# Editing a minibinder against a bacterial DUF192 protein

The target is a bacterial DUF192 domain-containing protein: MRRLSAFLFCFLLAGPVAAEPALRQLEVSGHVLNVEVAHTQPARARGLMFRQSLPENSGMLFVFPQAGPHSMWMMNTDIPLSVAFLDERGVVLNIAGMMPRTATAHRSAGSAKYALEMNIGWFTARNIKAGTKVTGLDKVPAAE

The starting binder is a 64-residue minibinder: MSEKQREIREKVEGAMGQSFTDLVEIIREFFEKASEEEVEELMEFLKEKFPEDTLEEIMKDVLQ

Predicted structure:
């Protein structure tokens, strides 16, 4: 009885149940951030729709199948966010503040491969602007 | 209601979050394969889900 319980306990501690969050670390202007990656159409389309908060340095990186004009919106999203659109090299094209529950389509200023969402004001507080490069993108899963 | 109609409505409802581009692509791909009747059915659903000016903006991109 006790040896069987101890064996089961060890299995639960060492087994497949020990799943870790699938976060990726990025860096921009010396600031470290941790993102969930939305690389599938359902994940990109959903985004942060069900979230009620984000930690200060946490966000979501959207990975599009092709570089091109892309748009983000907040029609069904409850937390205020900032979006940085990034080209294929990770260079910021433009940044927009996005208010909860608004239907405004926020468009990339050029050919974007990524959209990076953080809490509202995160980029401005760190003096991050168009032309700034985000690094760490080489380890991010390809879009589906 | 058909299975095809049920499936697309679920995809649209799951895509009402953040990528406007992907919502547009989901609707465009359905319309490319749909009969006139299936398009009309989805349009009635979209009119329920989106304000008129929002749906106009979506449809401008869908029809590009």
């Amino acid at each position: 009885m006790r040896r069987l319980s101890a064996f089961l306990f060890c299995f639960l501690l060492a087994g497949p149940v020990a799943a870790e969050p699938a976060l990726r670390q990025l860096e921009v202007s010396g600031h470290v951030l941790n993102v969930e990656v939305a690389h599938t159409q359902p994940a990109r389309a959903r985004g942060l729709m069900f979230r009620q908060s984000l930690p200060e340095n946490s966000g979501m990186l959207f990975v599009f199948p092709q570089a091109g004009p892309h748009s983000m919106w907040m029609m069904n999203t409850d937390i205020p966010l900032s979006v940085a659109f990034l080209d294929e090299r990770g260079v910021v094209l433009n940044i927009a503040g996005m208010m909860p529950r608004t239907a405004t389509a926020h468009r990339s200023a050029g050919s974007a491969k990524y959209a990076l969402e953080m809490n509202i004001g995160w980029f401005t507080a760190r003096n991050i602007k168009a032309g700034t490069k985000v690094t760490g993108l080489d380890k991010v899963p390809a879009a589906e | 209601m058909s299975e095809k109609q049920r499936e697309i409505r679920e995809k649209v409802e799951g895509a009402m979050g953040q990528s406007f581009t992907d919502l547009v692509e989901i609707i465009r791909e359905f319309f490319e394969k749909a009969s006139e009747e299936e398009v009309e059915e989805l349009m009635e659903f979209l009119k329920e889900k989106f304000p008129e000016d929002t749906l106009e903006e979506i449809m401008k991109d869908v029809l590009q």

The target's site includes a helical stretch bearing Q41, R44 and A45, the loop residues G47 to M49, and a longer loop that presents S71, W73, M75, N76 and T77. Strand residues F62 and E117 also contribute, as do A105 and R107. The starting binder lays its loop, residues 16 to 19, across this site and adds contacts from its second and fourth helices and from F50.

All structures and binding effects described here are computed, and none has been measured. Each round makes one edit to the parent sequence, meaning the best design so far, and is judged against it.

## 1. D22M

D22M, in the binder's second helix, is predicted to bind more weakly. Aspartate forms a salt bridge with target R44 and rests against Q41, R44 and A45. Methionine still reaches Q41 and A45 but cannot pair with the arginine, and binder S19 loses its hold on R44 too. The negative charge probably helps secure this part of the site, and D22 stays.

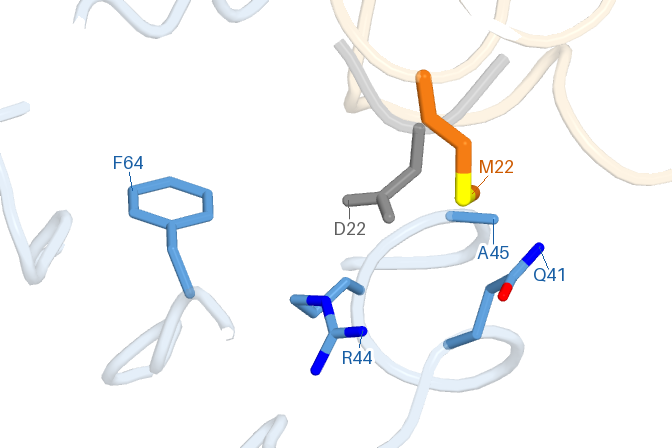
D22M with target Q41, R44, A45 and F64, showing the old side chain in gray, the new one in orange and the target's residues in blue. Each close-up shows one of several predicted models, with close polar atoms joined by dashes; the text counts only contacts that most of the models share.

## 2. G17Y

G17Y, in the binder's loop, is expected to give a far weaker binder. Glycine makes backbone hydrogen bonds to target A45 and W73, whereas the tyrosine variant has no reliably modelled placement. Glycine allows close approach and unusual backbone angles, and either may be needed here.

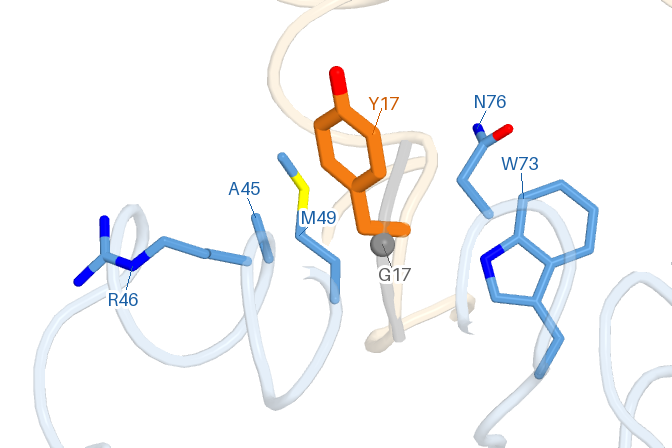
G17Y with target A45, R46, M49, W73 and N76.

## 3. Q18R

Q18R, at the next loop position, ranks far worse. Glutamine lies against target G47, L48 and F62 and hydrogen-bonds to E117 and the L48 backbone, while its own backbone pairs with A45 and W73. Arginine might seem a good partner for E117, yet no convincing complex emerges. It may be too long for the space.

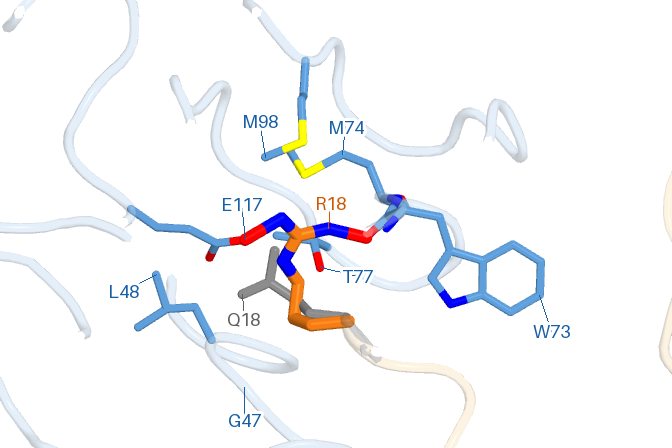
Q18R with target G47, L48, W73, M74, T77, M98 and E117.

## 4. Q18K

Q18K is also predicted to be severely damaging, and the binder's position becomes uncertain. Lysine is slimmer than arginine, but it is still long and lacks glutamine's amide, which can both donate and accept hydrogen bonds. A positive charge near target E117 apparently cannot compensate, so the parent sequence is unchanged.

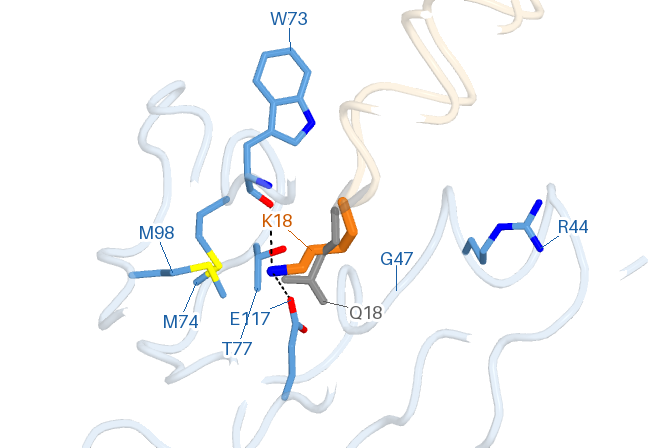
Q18K with target R44, G47, W73, M74, T77, M98 and E117.

## 5. Q18N

Q18N is predicted to bind more tightly. Asparagine keeps the amide on a side chain one carbon shorter. It preserves glutamine's hydrogen bonds, adds another to the backbone of target W73, and packs against E117 in place of L48. Nearby, binder M16 gains contact with M75. The shorter reach seems to fit this enclosed polar spot better, and Q18N enters the parent sequence.

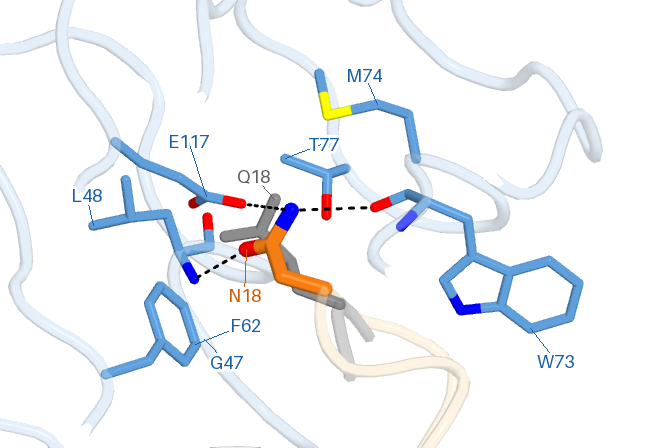
Q18N with target G47, L48, F62, W73, M74, T77 and E117.

## 6. N18D

N18D is predicted to be tolerated, with no clear gain. Aspartate keeps the hydrogen bond to the target's L48 backbone and finds a new one to T77. It gives up the bonds to A45 and E117 and one to W73, and puts a negative charge beside E117. That this costs so little suggests size matters more than charge here. N18 is retained.

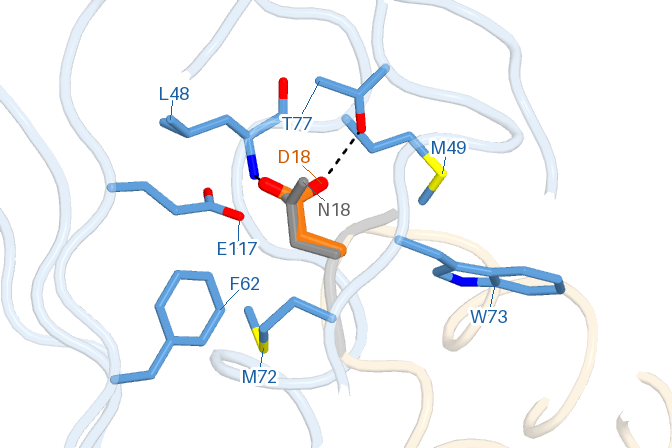
N18D with target L48, M49, F62, M72, W73, T77 and E117.

## 7. E13Q

E13Q, in the binder's first helix, ranks about the same. Glutamate only grazes target M49, and glutamine has no lasting partner. Binder M16 loses contacts with M75 and N76 without evident cost. The charge at this peripheral position seems unimportant, and the edit is not carried forward.

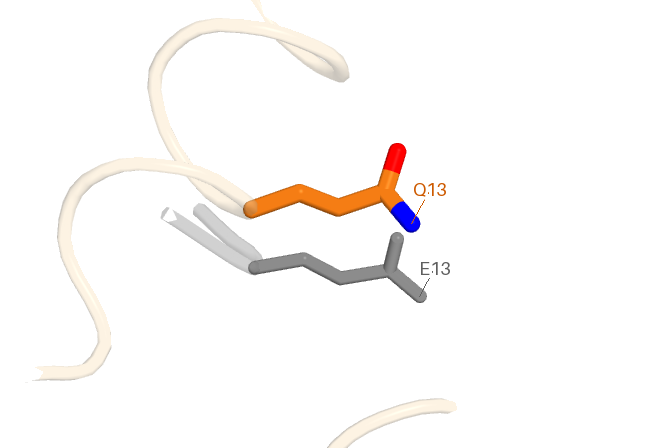
E13Q, with no target residue close enough to be drawn.

## 8. I26P

I26P, in the second helix, is predicted to bind far more weakly. Isoleucine rests against target Q41, but with proline no dependable binding arrangement is found. Proline lacks the backbone NH that a helix relies on, so it may distort the segment carrying binder residues 20 to 23 as well as removing a contact.

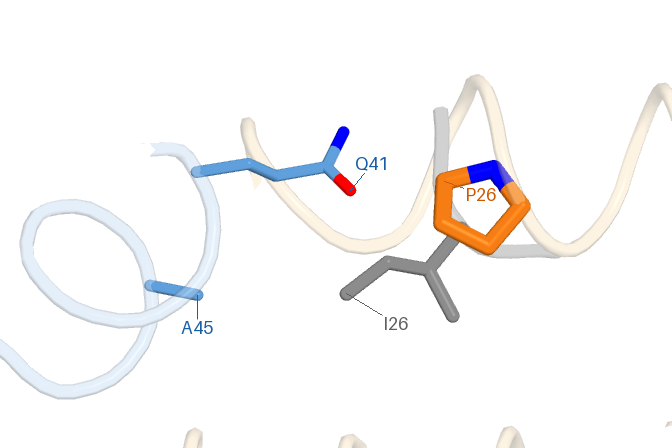
I26P, with the variant laid onto the earlier design's pose, beside target Q41 and A45.

## 9. N18Y

N18Y ranks far worse. Asparagine sits among target G47, F62 and E117 and bonds to the L48 and W73 backbones, while the tyrosine variant cannot be placed with confidence. Together with arginine and lysine, the large ring points to a tight limit on size at this loop position.

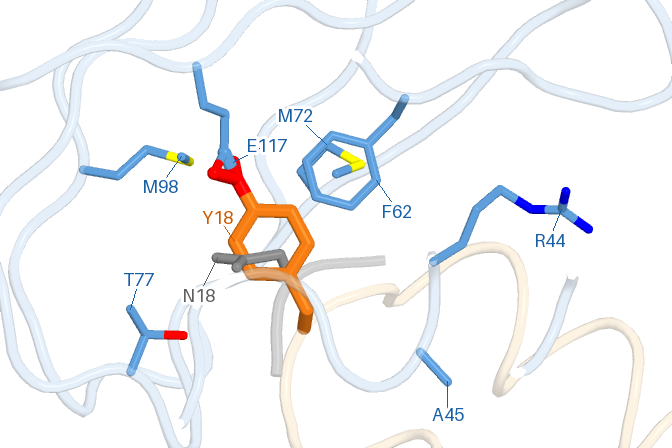
N18Y with target R44, A45, F62, M72, T77, M98 and E117.

## 10. I26T

I26T is expected to be a weaker binder. Threonine replaces isoleucine's packing against target Q41 with a hydrogen bond to the same residue. An exposed hydrogen bond competes with water, so it plausibly repays less than the lost nonpolar surface. The parent sequence keeps I26.

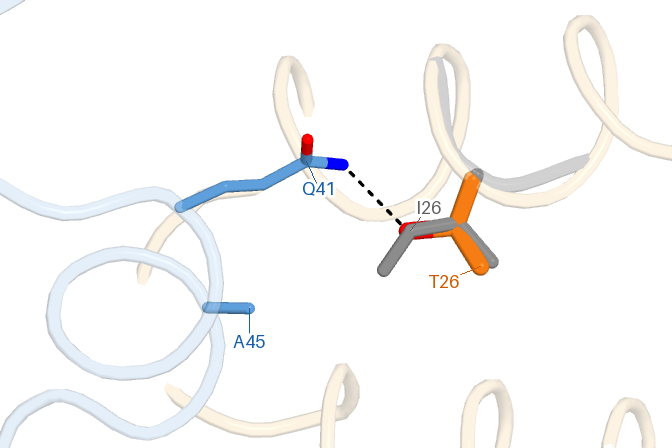
I26T with target Q41 and A45.

## 11. G17T

G17T is predicted to be highly damaging. In the current parent sequence, the glycine backbone bonds to target A45 and T77, and with threonine the modelled complex becomes unreliable. Since a modest side chain fares as badly as tyrosine, the loop may have no room for one, or may need a conformation that favors glycine.

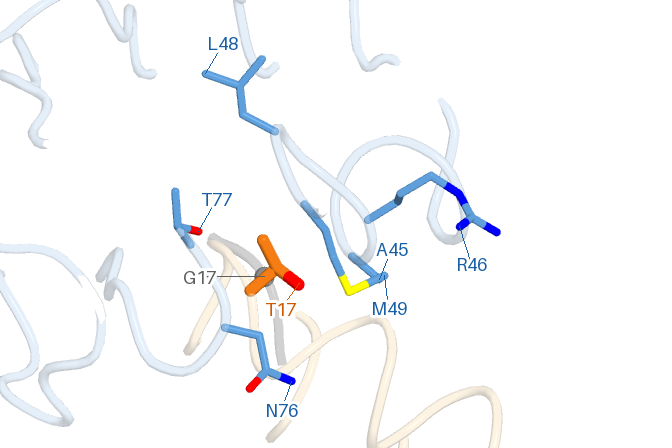
G17T with target A45, R46, L48, M49, N76 and T77.

## 12. F20L

F20L, at the start of the second helix, is predicted to be advantageous. Leucine keeps phenylalanine's backbone hydrogen bond to target S71 and its packing against S71 and W73, though it misses A105 in this model. Binder I58 now reaches W73, while M16 and N18 shed some contacts. The smaller side chain may let the helices settle more closely around the tryptophan. F20L joins Q18N in the parent sequence.

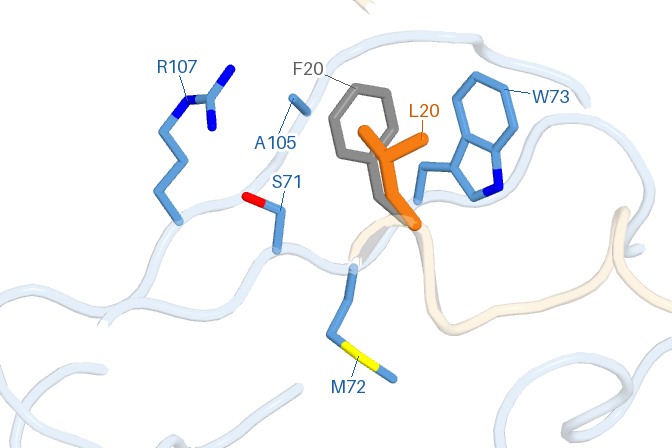
F20L with target S71, M72, W73, A105 and R107.

## 13. F50A

F50A, in a later binder loop, leaves predicted binding essentially unchanged. Phenylalanine covers target W73 and M75, whereas alanine touches only M75. Elsewhere, binder T54 reaches A103, and M16 and N18 recover backbone hydrogen bonds. Either these offset the loss or the ring contributes little. With no improvement, F50 remains.

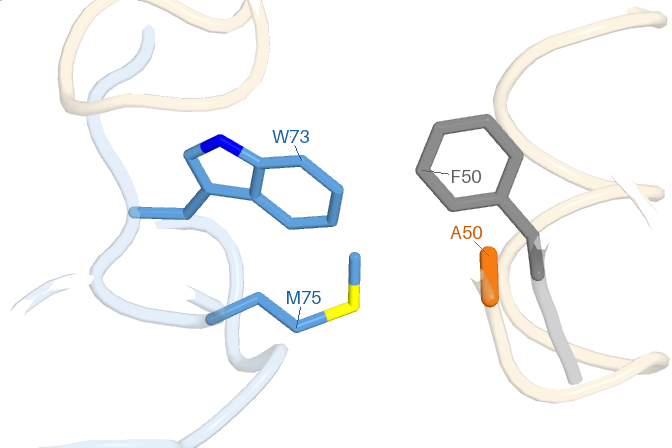
F50A with target W73 and M75.

## 14. I26A

I26A is expected to make a much weaker binder. Alanine makes no steady contact with target Q41, where isoleucine packed, and binder S19 loses its backbone hydrogen bond to R44. Alanine suits helices well, so missing side-chain bulk is a likelier cause than a broken helix.

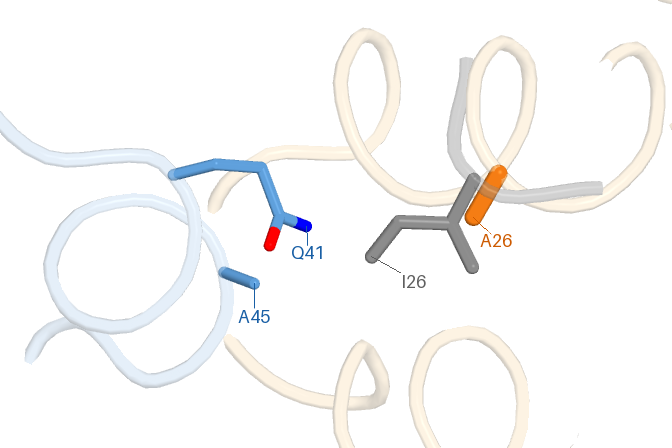
I26A with target Q41 and A45.

## 15. I26N

I26N is predicted to bind much more weakly. Asparagine is close to isoleucine in size, but it is polar and only brushes target Q41. A new contact between binder T54 and target A103 does not rescue it. Nonpolar character appears to matter at this position, along with volume.

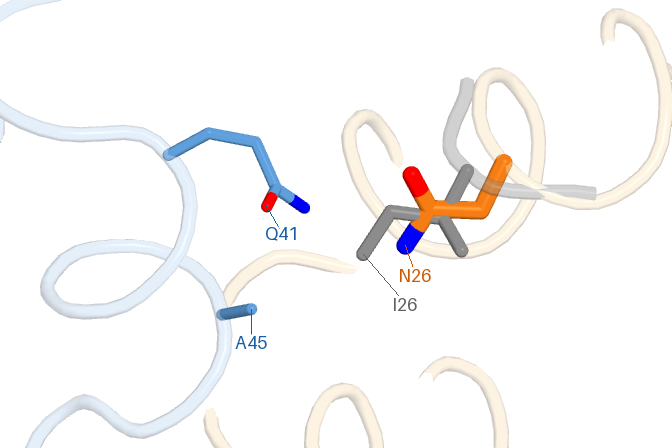
I26N with target Q41 and A45.

## 16. A15G

A15G, at the end of the first helix, ranks far worse. Alanine has only a marginal contact with target A45, and glycine an equally faint one with M49. The wider interface shifts, however: despite new contacts from binder M16 and L20, S19 loses its backbone bond to R44, D22 leaves A45, and I26 leaves Q41. Glycine may loosen the helix end that positions the binding loop, so A15 is kept.

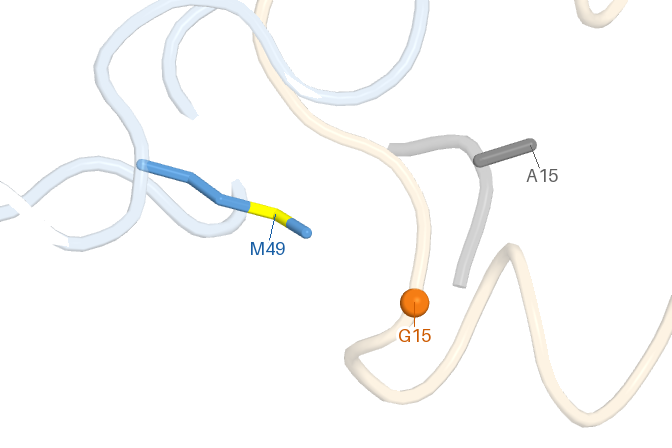
A15G, with the old binder laid onto the new pose, beside target M49.

## 17. I26Y

I26Y is predicted to be strongly damaging. Although larger than isoleucine, tyrosine hardly meets target Q41, and backbone hydrogen bonds regained by binder M16 and N18 do not make up the difference. Bulk alone is therefore unlikely to be enough. The position seems to need isoleucine's compact, branched, nonpolar shape.

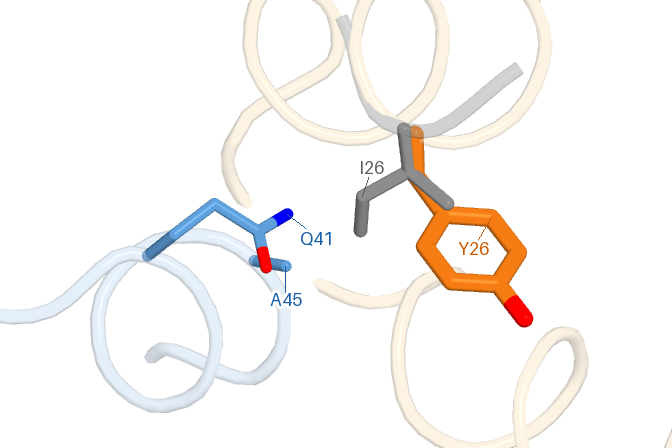
I26Y with target Q41 and A45.

## 18. T54A

T54A, in the fourth helix, is predicted to bind more tightly. Threonine packs against target W73, while alanine reaches both W73 and M75, and binder E57 gains a salt bridge with R107. A smaller, helix-favoring residue probably lets this helix lie closer to the target. The edit is carried forward.

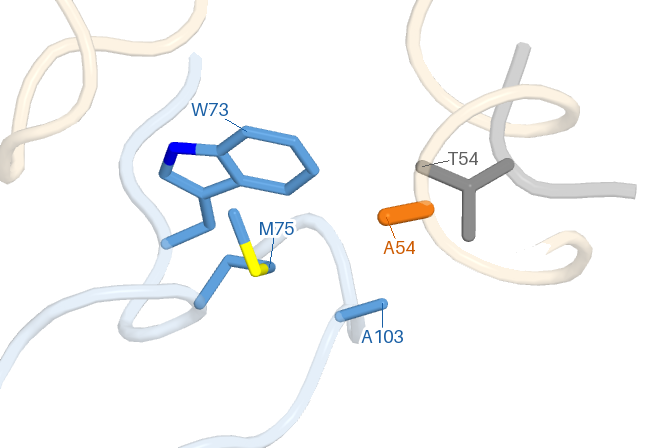
T54A with target W73, M75 and A103.

## The resulting design

The best design combines Q18N, F20L and T54A, and it ranks far better than the start, with a confidently predicted interface. Its sequence is: MSEKQREIREKVEGAMGNSLTDLVEIIREFFEKASEEEVEELMEFLKEKFPEDALEEIMKDVLQ

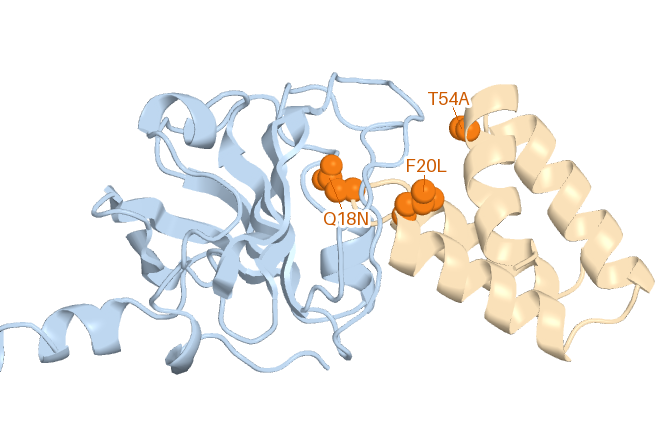
The whole final complex, with the target in pale blue, the binder in pale orange and the side chains that differ from the start as orange spheres.

## What this target wants from a binder

The predictions favor a binder loop that lies close enough to bond with the target's backbone at R44, A45, L48 and W73, with residues 20 and 21 continuing the pattern at S71. That calls for glycine at binder position 17 and a short polar side chain at 18. Asparagine is preferred there, with aspartate about equal, while arginine, lysine and tyrosine are to be avoided despite the nearby charge of target E117.

Against the target's helix, the models favor aspartate at binder position 22, paired with R44, and isoleucine at 26, against Q41. Every replacement tried at 26, whether small, polar, aromatic or proline, lowers predicted binding. Alanine at 15 is also favored over glycine, although it has almost no direct contact.

Around target W73, the predictions favor compact nonpolar side chains, with leucine at binder position 20 and alanine at 54. Binder L23, F50 and I58 complete that patch, though the ring at 50 appears dispensable. E57 and D61 pair with target R107 in the final model, but neither was edited, so their individual worth is unknown. Overall, close fit is favored over added bulk: each edit that improves predicted binding makes a side chain smaller while keeping its main contacts.